Interviewer: This site on Mini-ribonuclease 3 from Cyanophyceae mixes aliphatic and aromatic surface with acidic and basic side chains. How does a binder cover the greasy parts while satisfying the polar groups it takes away from water?

The target sequence is: MNSPEANKKDNAPTDQAQTWVNYGVRLDSIPIIESNQIDRLSPIALAYIGDAVYELYVRTKFLLPPKRMTDYHNQVVTQVRAESQAIHLAILLPYFTDSEKEILRRGRNACATKPRRLDRKTYQQATGLEALIGYLHLTNPARLQELFTKLDFEAIN

The starting minibinder, 68 residues long, is: DYRKKLLKILIEYLKLQIELYEALIKFFLEEIKNDEDGDENRKIVEYYEEKHKEVSKKLEEFEKELKQ

Predicted structure:
């Protein structure tokens, strides 16, 4: 009798990634928010949106080729960690406009509570990047996509 | 009220994250029942249980804020 569980493991990332793709379609249906209205959200609230958007992007990026779910999980976790976000922030920094740098600064300065395992600078940088991602997702998703194309996720292992 | 509209958008994002983490927890718990690699899968379940707890706390806080 064959083992369906072994075959299921080889296809499992596709099932979870399809769930995220469906949610990505739902997230893309949110109307564009005017810049003068987005300030009604705190930078921390924007960072929470950016966390979700960034995670979706990463999970989609590693969807193919199909692989074991444990390998897929480890690839995703490596990229969504605050340390990797700080590295990505450094890669993107030369491309930011002055207004984008201001959103980044507001996100970095809004950090109130830090996880014990993370150094403060790394946490602030990750939160700043997430706030900018959340901001651009709601106000200018084409610009966000342009910035994402500059990242090389294979460079971080 | 634009602030409440934006809070509803944030709450929707947090709910989507919770749904994702619940699906991943369910998947890896099933793998533990059927798999010799249980220690790795247990660590992964613990990872998503922690993420779920963090996001659920944020969701509760923003749902409370929305009702004010």
């Amino acid at each position: 009798m064959n083992s369906p569980e072994a075959n299921k493991k080889d296809n499992a990332p596709t099932d979870q990634a399809q769930t995220w793709v469906n949610y990505g379609v739902r997230l893309d249906s949110i109307p564009i928010i005017e810049s003068n209205q987005i300030d009604r959200l705190s930078p921390i609230a924007l960072a929470y949106i950016g966390d979700a958007v960034y995670e979706l992007y990463v999970r989609t990026k590693f969807l193919l080729p199909p692989k074991r779910m444990t390998d897929y999980h480890n690839q995703v976790v490596t990229q969504v960690r605050a340390e990797s976000q700080a590295i990505h922030l450094a890669i993107l920094l030369p491309y930011f406009t002055d207004s984008e740098k201001e959103i980044l600064r507001r996100g970095r300065n809004a950090c109130a509570t830090k996880p014990r395992r993370l150094d403060r600078k790394t946490y602030q940088q990750a939160t700043g990047l997430e706030a900018l991602i959340g901001y651009l997702h709601l106000t200018n998703p084409a610009r966000l996509q342009e910035l994402f194309t500059k990242l090389d996720f294979e460079a971080i292992n | 009220d634009y602030r409440k509209k934006l809070l509803k958008i944030l709450i929707e994002y947090l709910k989507l994250q919770i749904e994702l983490y619940e699906a991943l927890i369910k998947f890896f718990l099933e793998e533990i029942k059927n798999d010799e690699d249980g220690d790795e899968n247990r660590k992964i379940v613990e990872y998503y249980e922690e993420k779920h707890k963090e996001v659920s706390k944020k969701l509760e806080e923003f749902e409370k804020e929305l009702k004010q």

Designer: It uses two helices. The first lays Leu6, Leu10 and Tyr13 against mostly nonpolar surface, and offers hydrogen bonds from Gln17 and Tyr21 to target acids. The second runs past target Thr70, His73, Val77 and Tyr48. Every structure and outcome we discuss is a computed prediction, not a laboratory measurement.

Interviewer: We compare each variant with the incumbent, the best design so far. Is the binder replacement R3Y positive, negative or null for affinity?

Designer: Strongly negative, the prediction says. Binder Arg3 only grazes target Arg40, whereas Tyr3 lies against target Pro66, Lys67 and Arg68, with the binder docked differently. The ring may favor a competing placement.

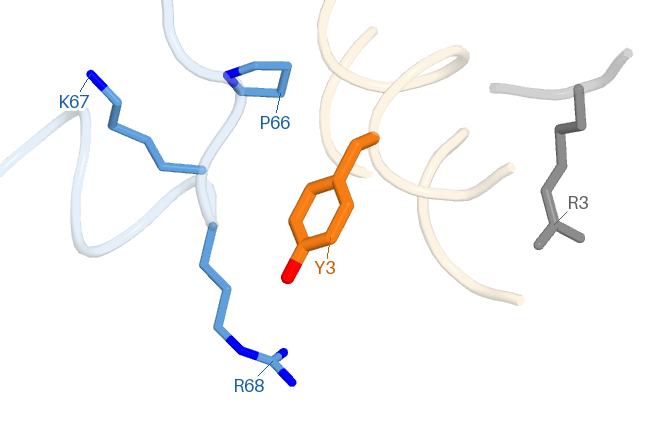
An overlay of R3Y shows the old side chain in gray, the new one in orange, and target Pro66, Lys67 and Arg68 in blue. The close-ups each come from a single predicted structure, whose polar contacts are dashed; the text counts only contacts that most of the models share.

Interviewer: How does F28M change affinity?

Designer: It is predicted to lower it sharply. Both side chains meet target Met69 from the first helix. Binder Leu20 and Leu24 gain contacts, while binder Phe27 leaves target Ala12. That hardly explains the drop, though a flat, rigid ring may fit here better than a flexible chain.

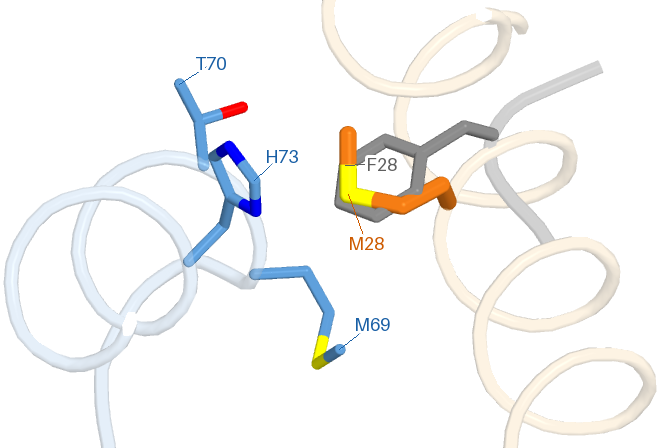
F28M beside target Met69, Thr70 and His73.

Interviewer: Suppose I9L+Q17R is present. Is the binder poorer?

Designer: Yes, much poorer in the model. Binder Leu9 keeps target Ile30 and adds Leu138, and binder Arg17 turns glutamine's hydrogen bonds to target Asp51 and Glu55 into salt bridges. But binder Leu6 loses target Ile33, and binder Phe27 loses target Ala12. Attractive local contacts don't guarantee a better interface, and neither replacement can be blamed alone.

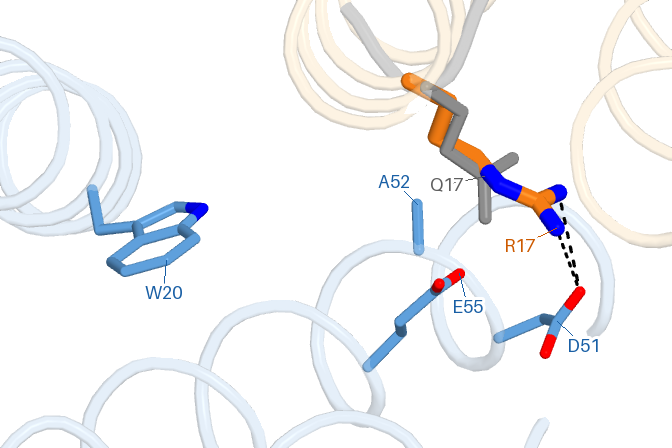
Q17R among target Trp20, Asp51, Ala52 and Glu55.

Interviewer: Claim: E40L binds better than the incumbent. Agree or disagree?

Designer: Disagree; predicted binding is far worse. Glu40, on the binder's second helix, rests against target Thr70. Leucine instead meets target Ile33 and Leu41 in another binding arrangement, perhaps drawn to that greasy patch.

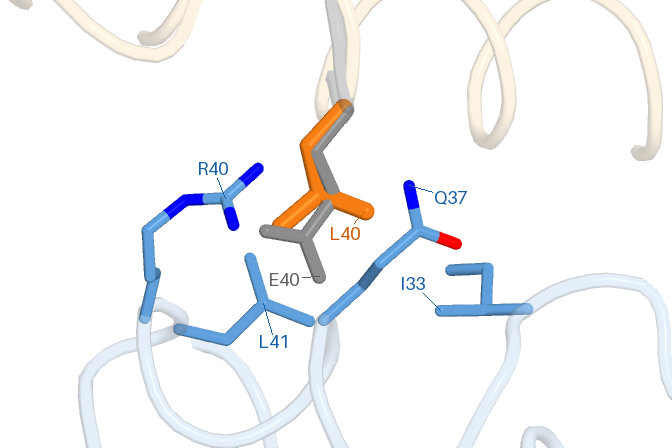
Overlay of E40L with target Ile33, Gln37, Arg40 and Leu41.

Interviewer: Relative to the incumbent, is I44K tighter or looser?

Designer: Much looser, as modelled. Ile44 seats the second helix against target Thr70 and His73. Lysine finds no lasting partner and the binder relocates, suggesting that a long, charged chain suits this spot poorly.

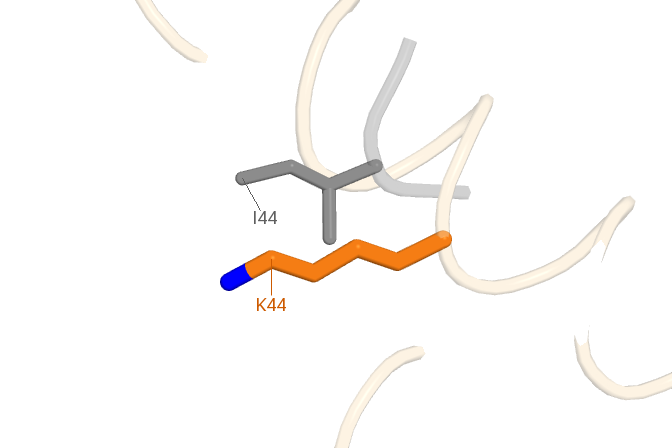
Overlay of the old and new side chains of I44K.

Interviewer: Quick question: does L10R+F62R improve binding?

Designer: No, it is expected to bind far worse. Binder Leu10 covers target Ala45 and Ile49, and binder Phe62 covers target Tyr48. With both arginines, the model cannot place the binder reliably. Burying charge against nonpolar surface is a plausible cost at either position.

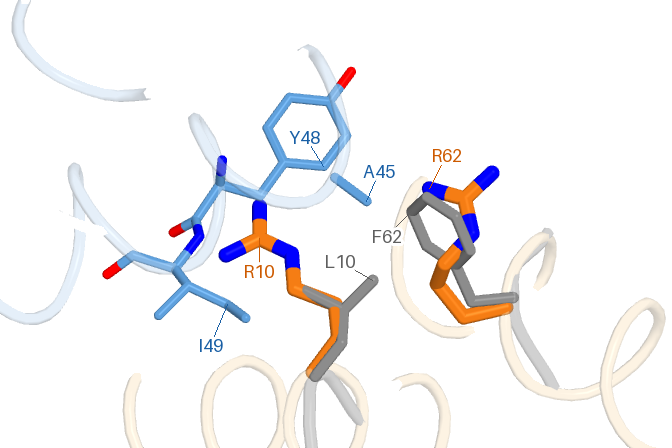
Overlay of L10R+F62R with target Ala45, Tyr48 and Ile49.

Interviewer: How do you rate Y2K: positive, negative or null?

Designer: Null for predicted affinity, so the incumbent stays. Near the binder's amino terminus, lysine touches target Gln37 as tyrosine does, although binder Glu19 stops leaning on target Tyr23. The ring seems dispensable.

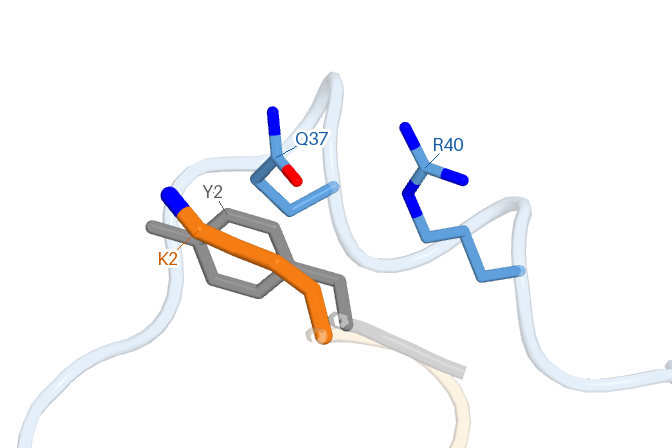
Y2K near target Gln37 and Arg40.

Interviewer: What does I44L do to affinity?

Designer: It lowers computed affinity greatly. Isoleucine's contacts with target Thr70 and His73 give way to an uncertain placement of the whole binder. Since leucine fails as well as lysine, I infer that isoleucine's shape, branched close to the backbone, matters beyond its greasiness.

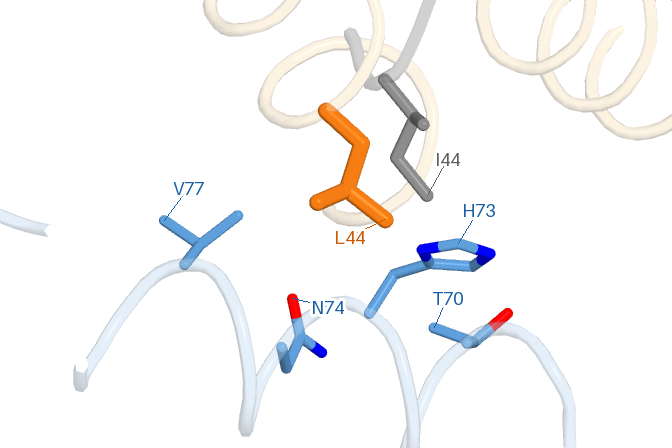
I44L beside target Thr70, His73, Asn74 and Val77.

Interviewer: Would Q17W make a poorer binder?

Designer: Yes, a far poorer one by prediction. Binder Gln17 lies over target Ala52 and hydrogen-bonds to Asp51 and Glu55. With tryptophan, no dependable complex emerges. The bulky indole probably cannot reproduce the slim amide's fit between those acids.

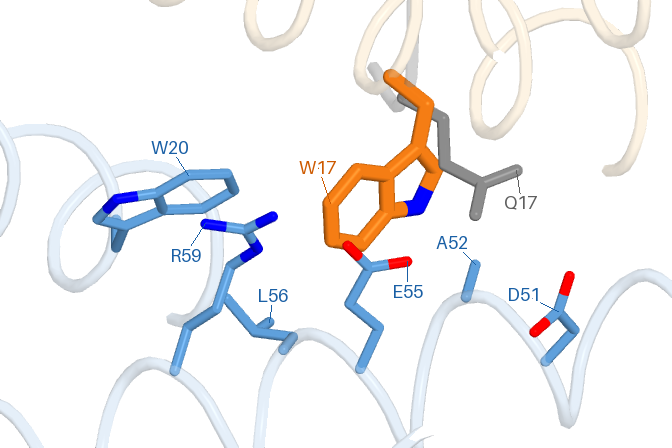
Q17W among target Trp20, Asp51, Ala52 and Glu55.

Interviewer: Agree or disagree: Y21H+E31G beats the incumbent?

Designer: Disagree; modelled binding is much weaker. Binder Tyr21 hydrogen-bonds to target Glu55, while His21 meets target Ala52 and Leu56 in a rearranged complex. Binder Gly31 loses glutamate's faint contact with target Lys8. Histidine's shorter reach or glycine's tendency to loosen helices could be responsible.

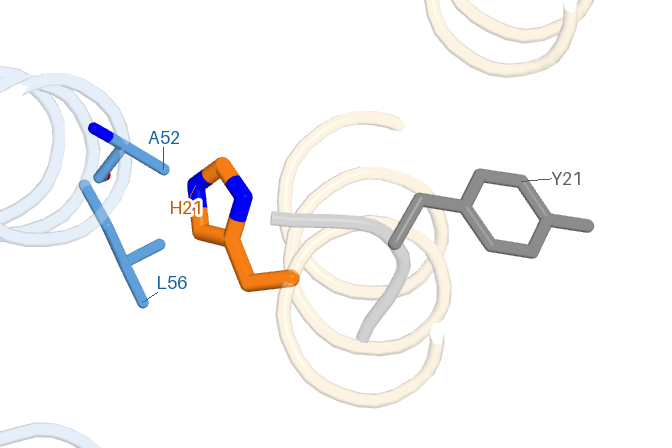
Overlay of Y21H with target Ala52 and Leu56.

Interviewer: Is Q17L+L20V tighter or looser than the incumbent?

Designer: Far looser, by prediction. Binder Leu17 touches target Ala52 and Glu55 but cannot make glutamine's hydrogen bonds. Binder Leu20 sits against target Trp20 and Arg59, whereas the shorter valine only brushes Leu56 and Arg59. Binder Tyr13 also loses target Ala52. Both polar and nonpolar losses may contribute.

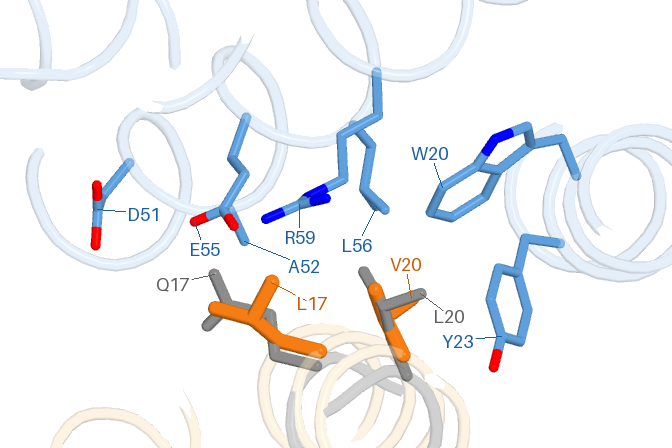
Q17L+L20V with target Trp20, Asp51, Glu55 and Arg59.

Interviewer: Does L16F+Q17R make it bind better?

Designer: No, predicted binding is worse. Binder Phe16 keeps leucine's contact with target Tyr23 but trades Arg26 and Leu27 for Leu56. Binder Arg17 again forms salt bridges with target Asp51 and Glu55. Both variants containing it lose, which casts suspicion on the arginine without isolating it.

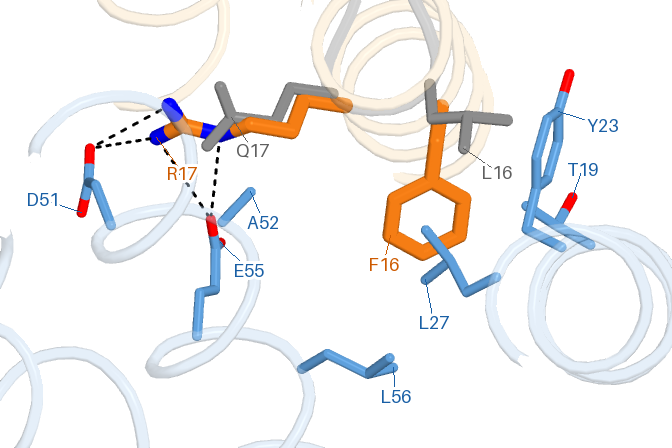
L16F+Q17R with target Tyr23, Asp51, Glu55 and Leu56.

Interviewer: Rate L10F+E30T for affinity.

Designer: Strongly negative in the model. Binder Leu10 fits against target Ala45 and Ile49, binder Glu30 has no regular partner, and the variant has no trustworthy docking. Phenylalanine may crowd the patch, or threonine may weaken the first helix.

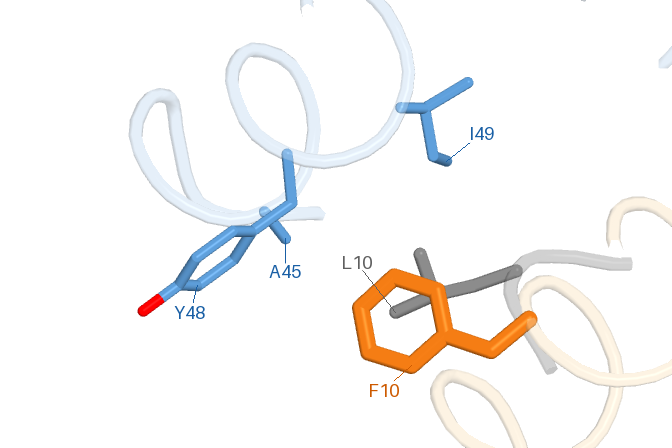
L10F beside target Ala45, Tyr48 and Ile49.

Interviewer: How does E31I alter affinity?

Designer: It is expected to lower it. Late in the first helix, glutamate's glancing contact with target Lys8 disappears. Binder Asn41 gains a hydrogen bond to target Thr70, while binder Phe27 loses target Ala12. These small shifts offer no clear explanation.

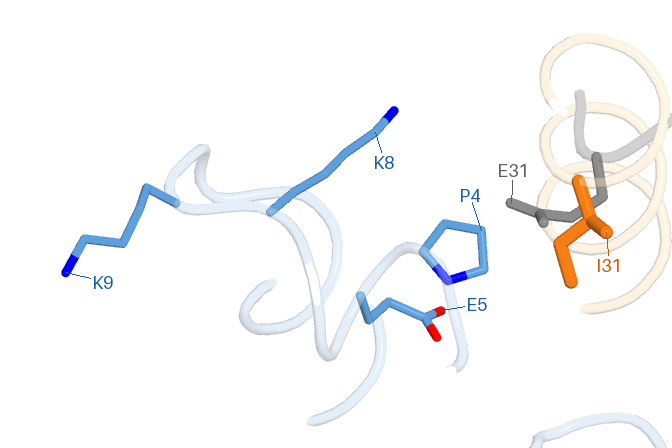
E31I near target Pro4, Glu5, Lys8 and Lys9.

Interviewer: Suppose it carries I9N+A23V. Is it poorer?

Designer: Yes, much poorer as computed. Binder Asn9 still meets target Ile30, but puts an amide against hydrocarbon, a possible penalty. Binder Val23 skims target Gln16, as alanine does, and also Thr19. Binder Glu19 no longer rests on target Tyr23. The two replacements' effects can't be separated.

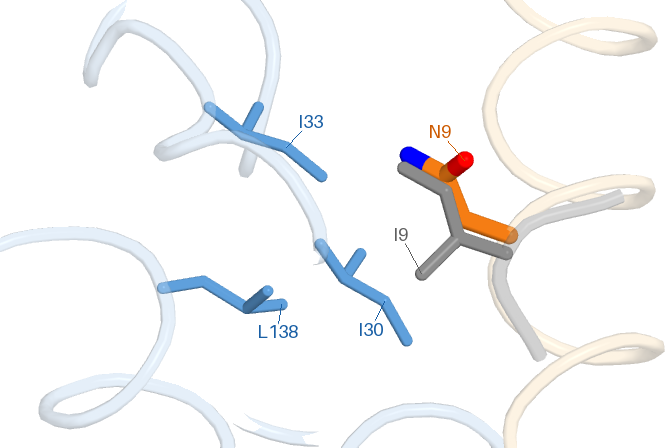
I9N with target Ile30, Ile33 and Leu138.

Interviewer: Claim: Y21N+D35Y is a better binder. Do you agree?

Designer: I disagree; it is predicted to bind far worse, with no settled placement. Asp35, in the binder's loop, has no persistent contact to lose. Asparagine at 21 is probably too short to replace tyrosine's packing and hydrogen bond with target Glu55, though the loop replacement may also matter.

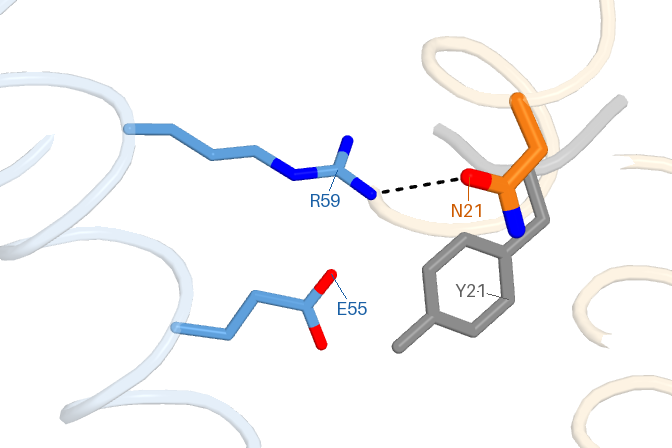
Y21N near target Glu55 and Arg59.

Interviewer: Against the incumbent, is E12F tighter or looser?

Designer: Tighter, the model predicts, and it becomes the incumbent. On the first helix, Glu12's salt bridge with target Arg26 gives way to a ring against target Leu27 and Ile30. Binder Leu16 loses packing with target Tyr23 and Leu27, as does binder Glu19 with Tyr23. Covering nonpolar surface plausibly repays more than a salt bridge that competes with water.

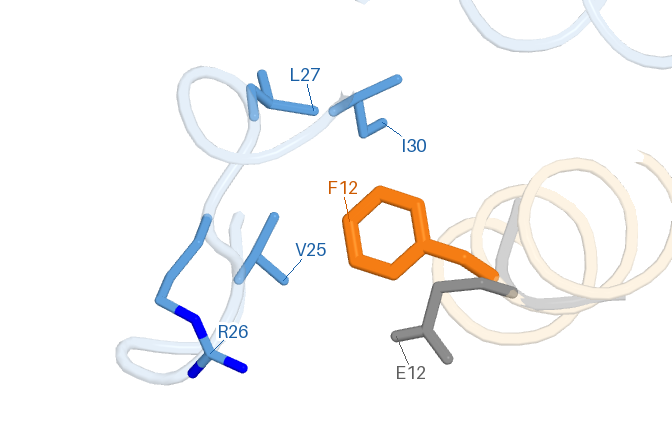
E12F beside target Val25, Arg26, Leu27 and Ile30.

Interviewer: Does adding K8R+K58R improve binding?

Designer: Yes, predicted binding goes up, and both join E12F in the incumbent. Neither lysine nor arginine at binder position 8 holds onto the target. On the second helix, Arg58 keeps lysine's contact with target Tyr48 and adds a salt bridge to target Asp51. Its broad, charged tip suits that aromatic and acidic neighborhood, a likely explanation that the pair cannot prove.

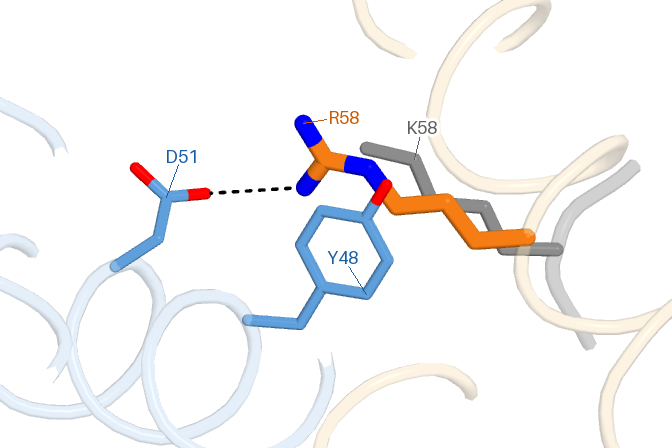
K58R with target Tyr48 and Asp51.

Interviewer: Is R3S+F28H positive, negative or null?

Designer: Most likely null for computed affinity, so neither is kept. Binder Ser3 hydrogen-bonds to target Arg40, which the incumbent's Arg3 lies against. Binder His28 retains target Met69 but loses Thr70. Binder Leu6 gains target Arg40, while binder Leu10 and Tyr13 lose target Tyr48 and Ile30, respectively. Histidine may preserve a useful ring, or the replacements may offset each other.

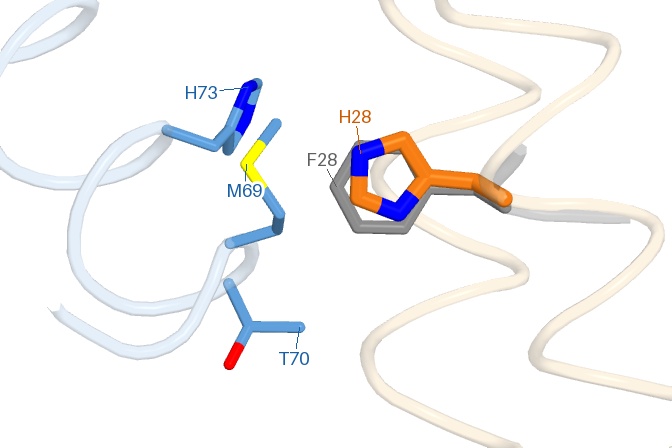
F28H beside target Met69, Thr70 and His73.

Interviewer: Which design comes out best overall?

Designer: The one carrying K8R+E12F+K58R, predicted to bind better than the start and with a confidently modelled interface.

Its sequence is: DYRKKLLRILIFYLKLQIELYEALIKFFLEEIKNDEDGDENRKIVEYYEEKHKEVSKRLEEFEKELKQ

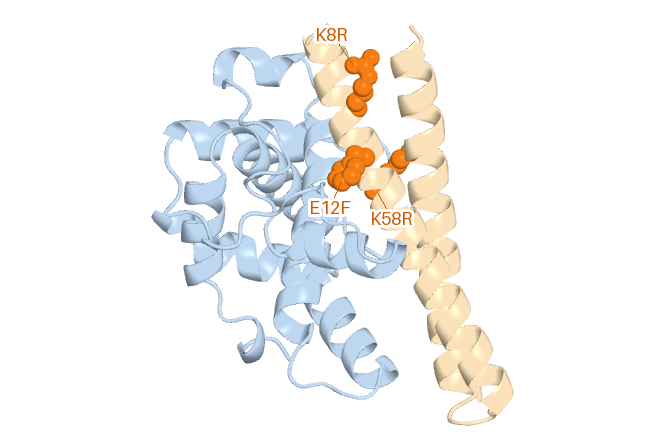
The whole final complex, with the target pale blue, the binder pale orange and the K8R+E12F+K58R side chains as orange spheres.

Interviewer: So what does this target want from a binder?

Designer: The predictions favor a nonpolar first-helix face with well-placed polar groups. Binder Leu6 covers target Ile33, Ile38 and Leu41, binder Leu10 covers target Ala45 and Ile49, and binder Leu20 reaches target Trp20 and Arg59. Binder Tyr13 sits among nonpolar residues and hydrogen-bonds to target His137, while binder Gln17 and Tyr21 answer target Asp51 and Glu55. A ring at binder position 28 seems to suit target Met69. Phenylalanine is favored over glutamate at binder position 12, although it is not among the final model's main contacts.

On the second helix, they favor Ile44 against target Thr70 and His73, and probably Arg58 beside target Tyr48 and Asp51. Binder Phe62 also covers that tyrosine. The binder's own Tyr47 and Tyr48 meet target His73, though no variant tests them.

Interviewer: And what should a design avoid?

Designer: As single replacements in the binder, the predictions disfavor tyrosine at 3, tryptophan at 17, methionine at 28, isoleucine at 31, leucine at 40, and leucine or lysine at 44. Less certainly, paired replacements argue against charge or bulk at 10, charge at 62, replacing Gln17, and shortening Leu20 or Tyr21. Added hydrophobic surface is favored only selectively, where it reaches a nearby nonpolar patch and leaves the binder seated as before.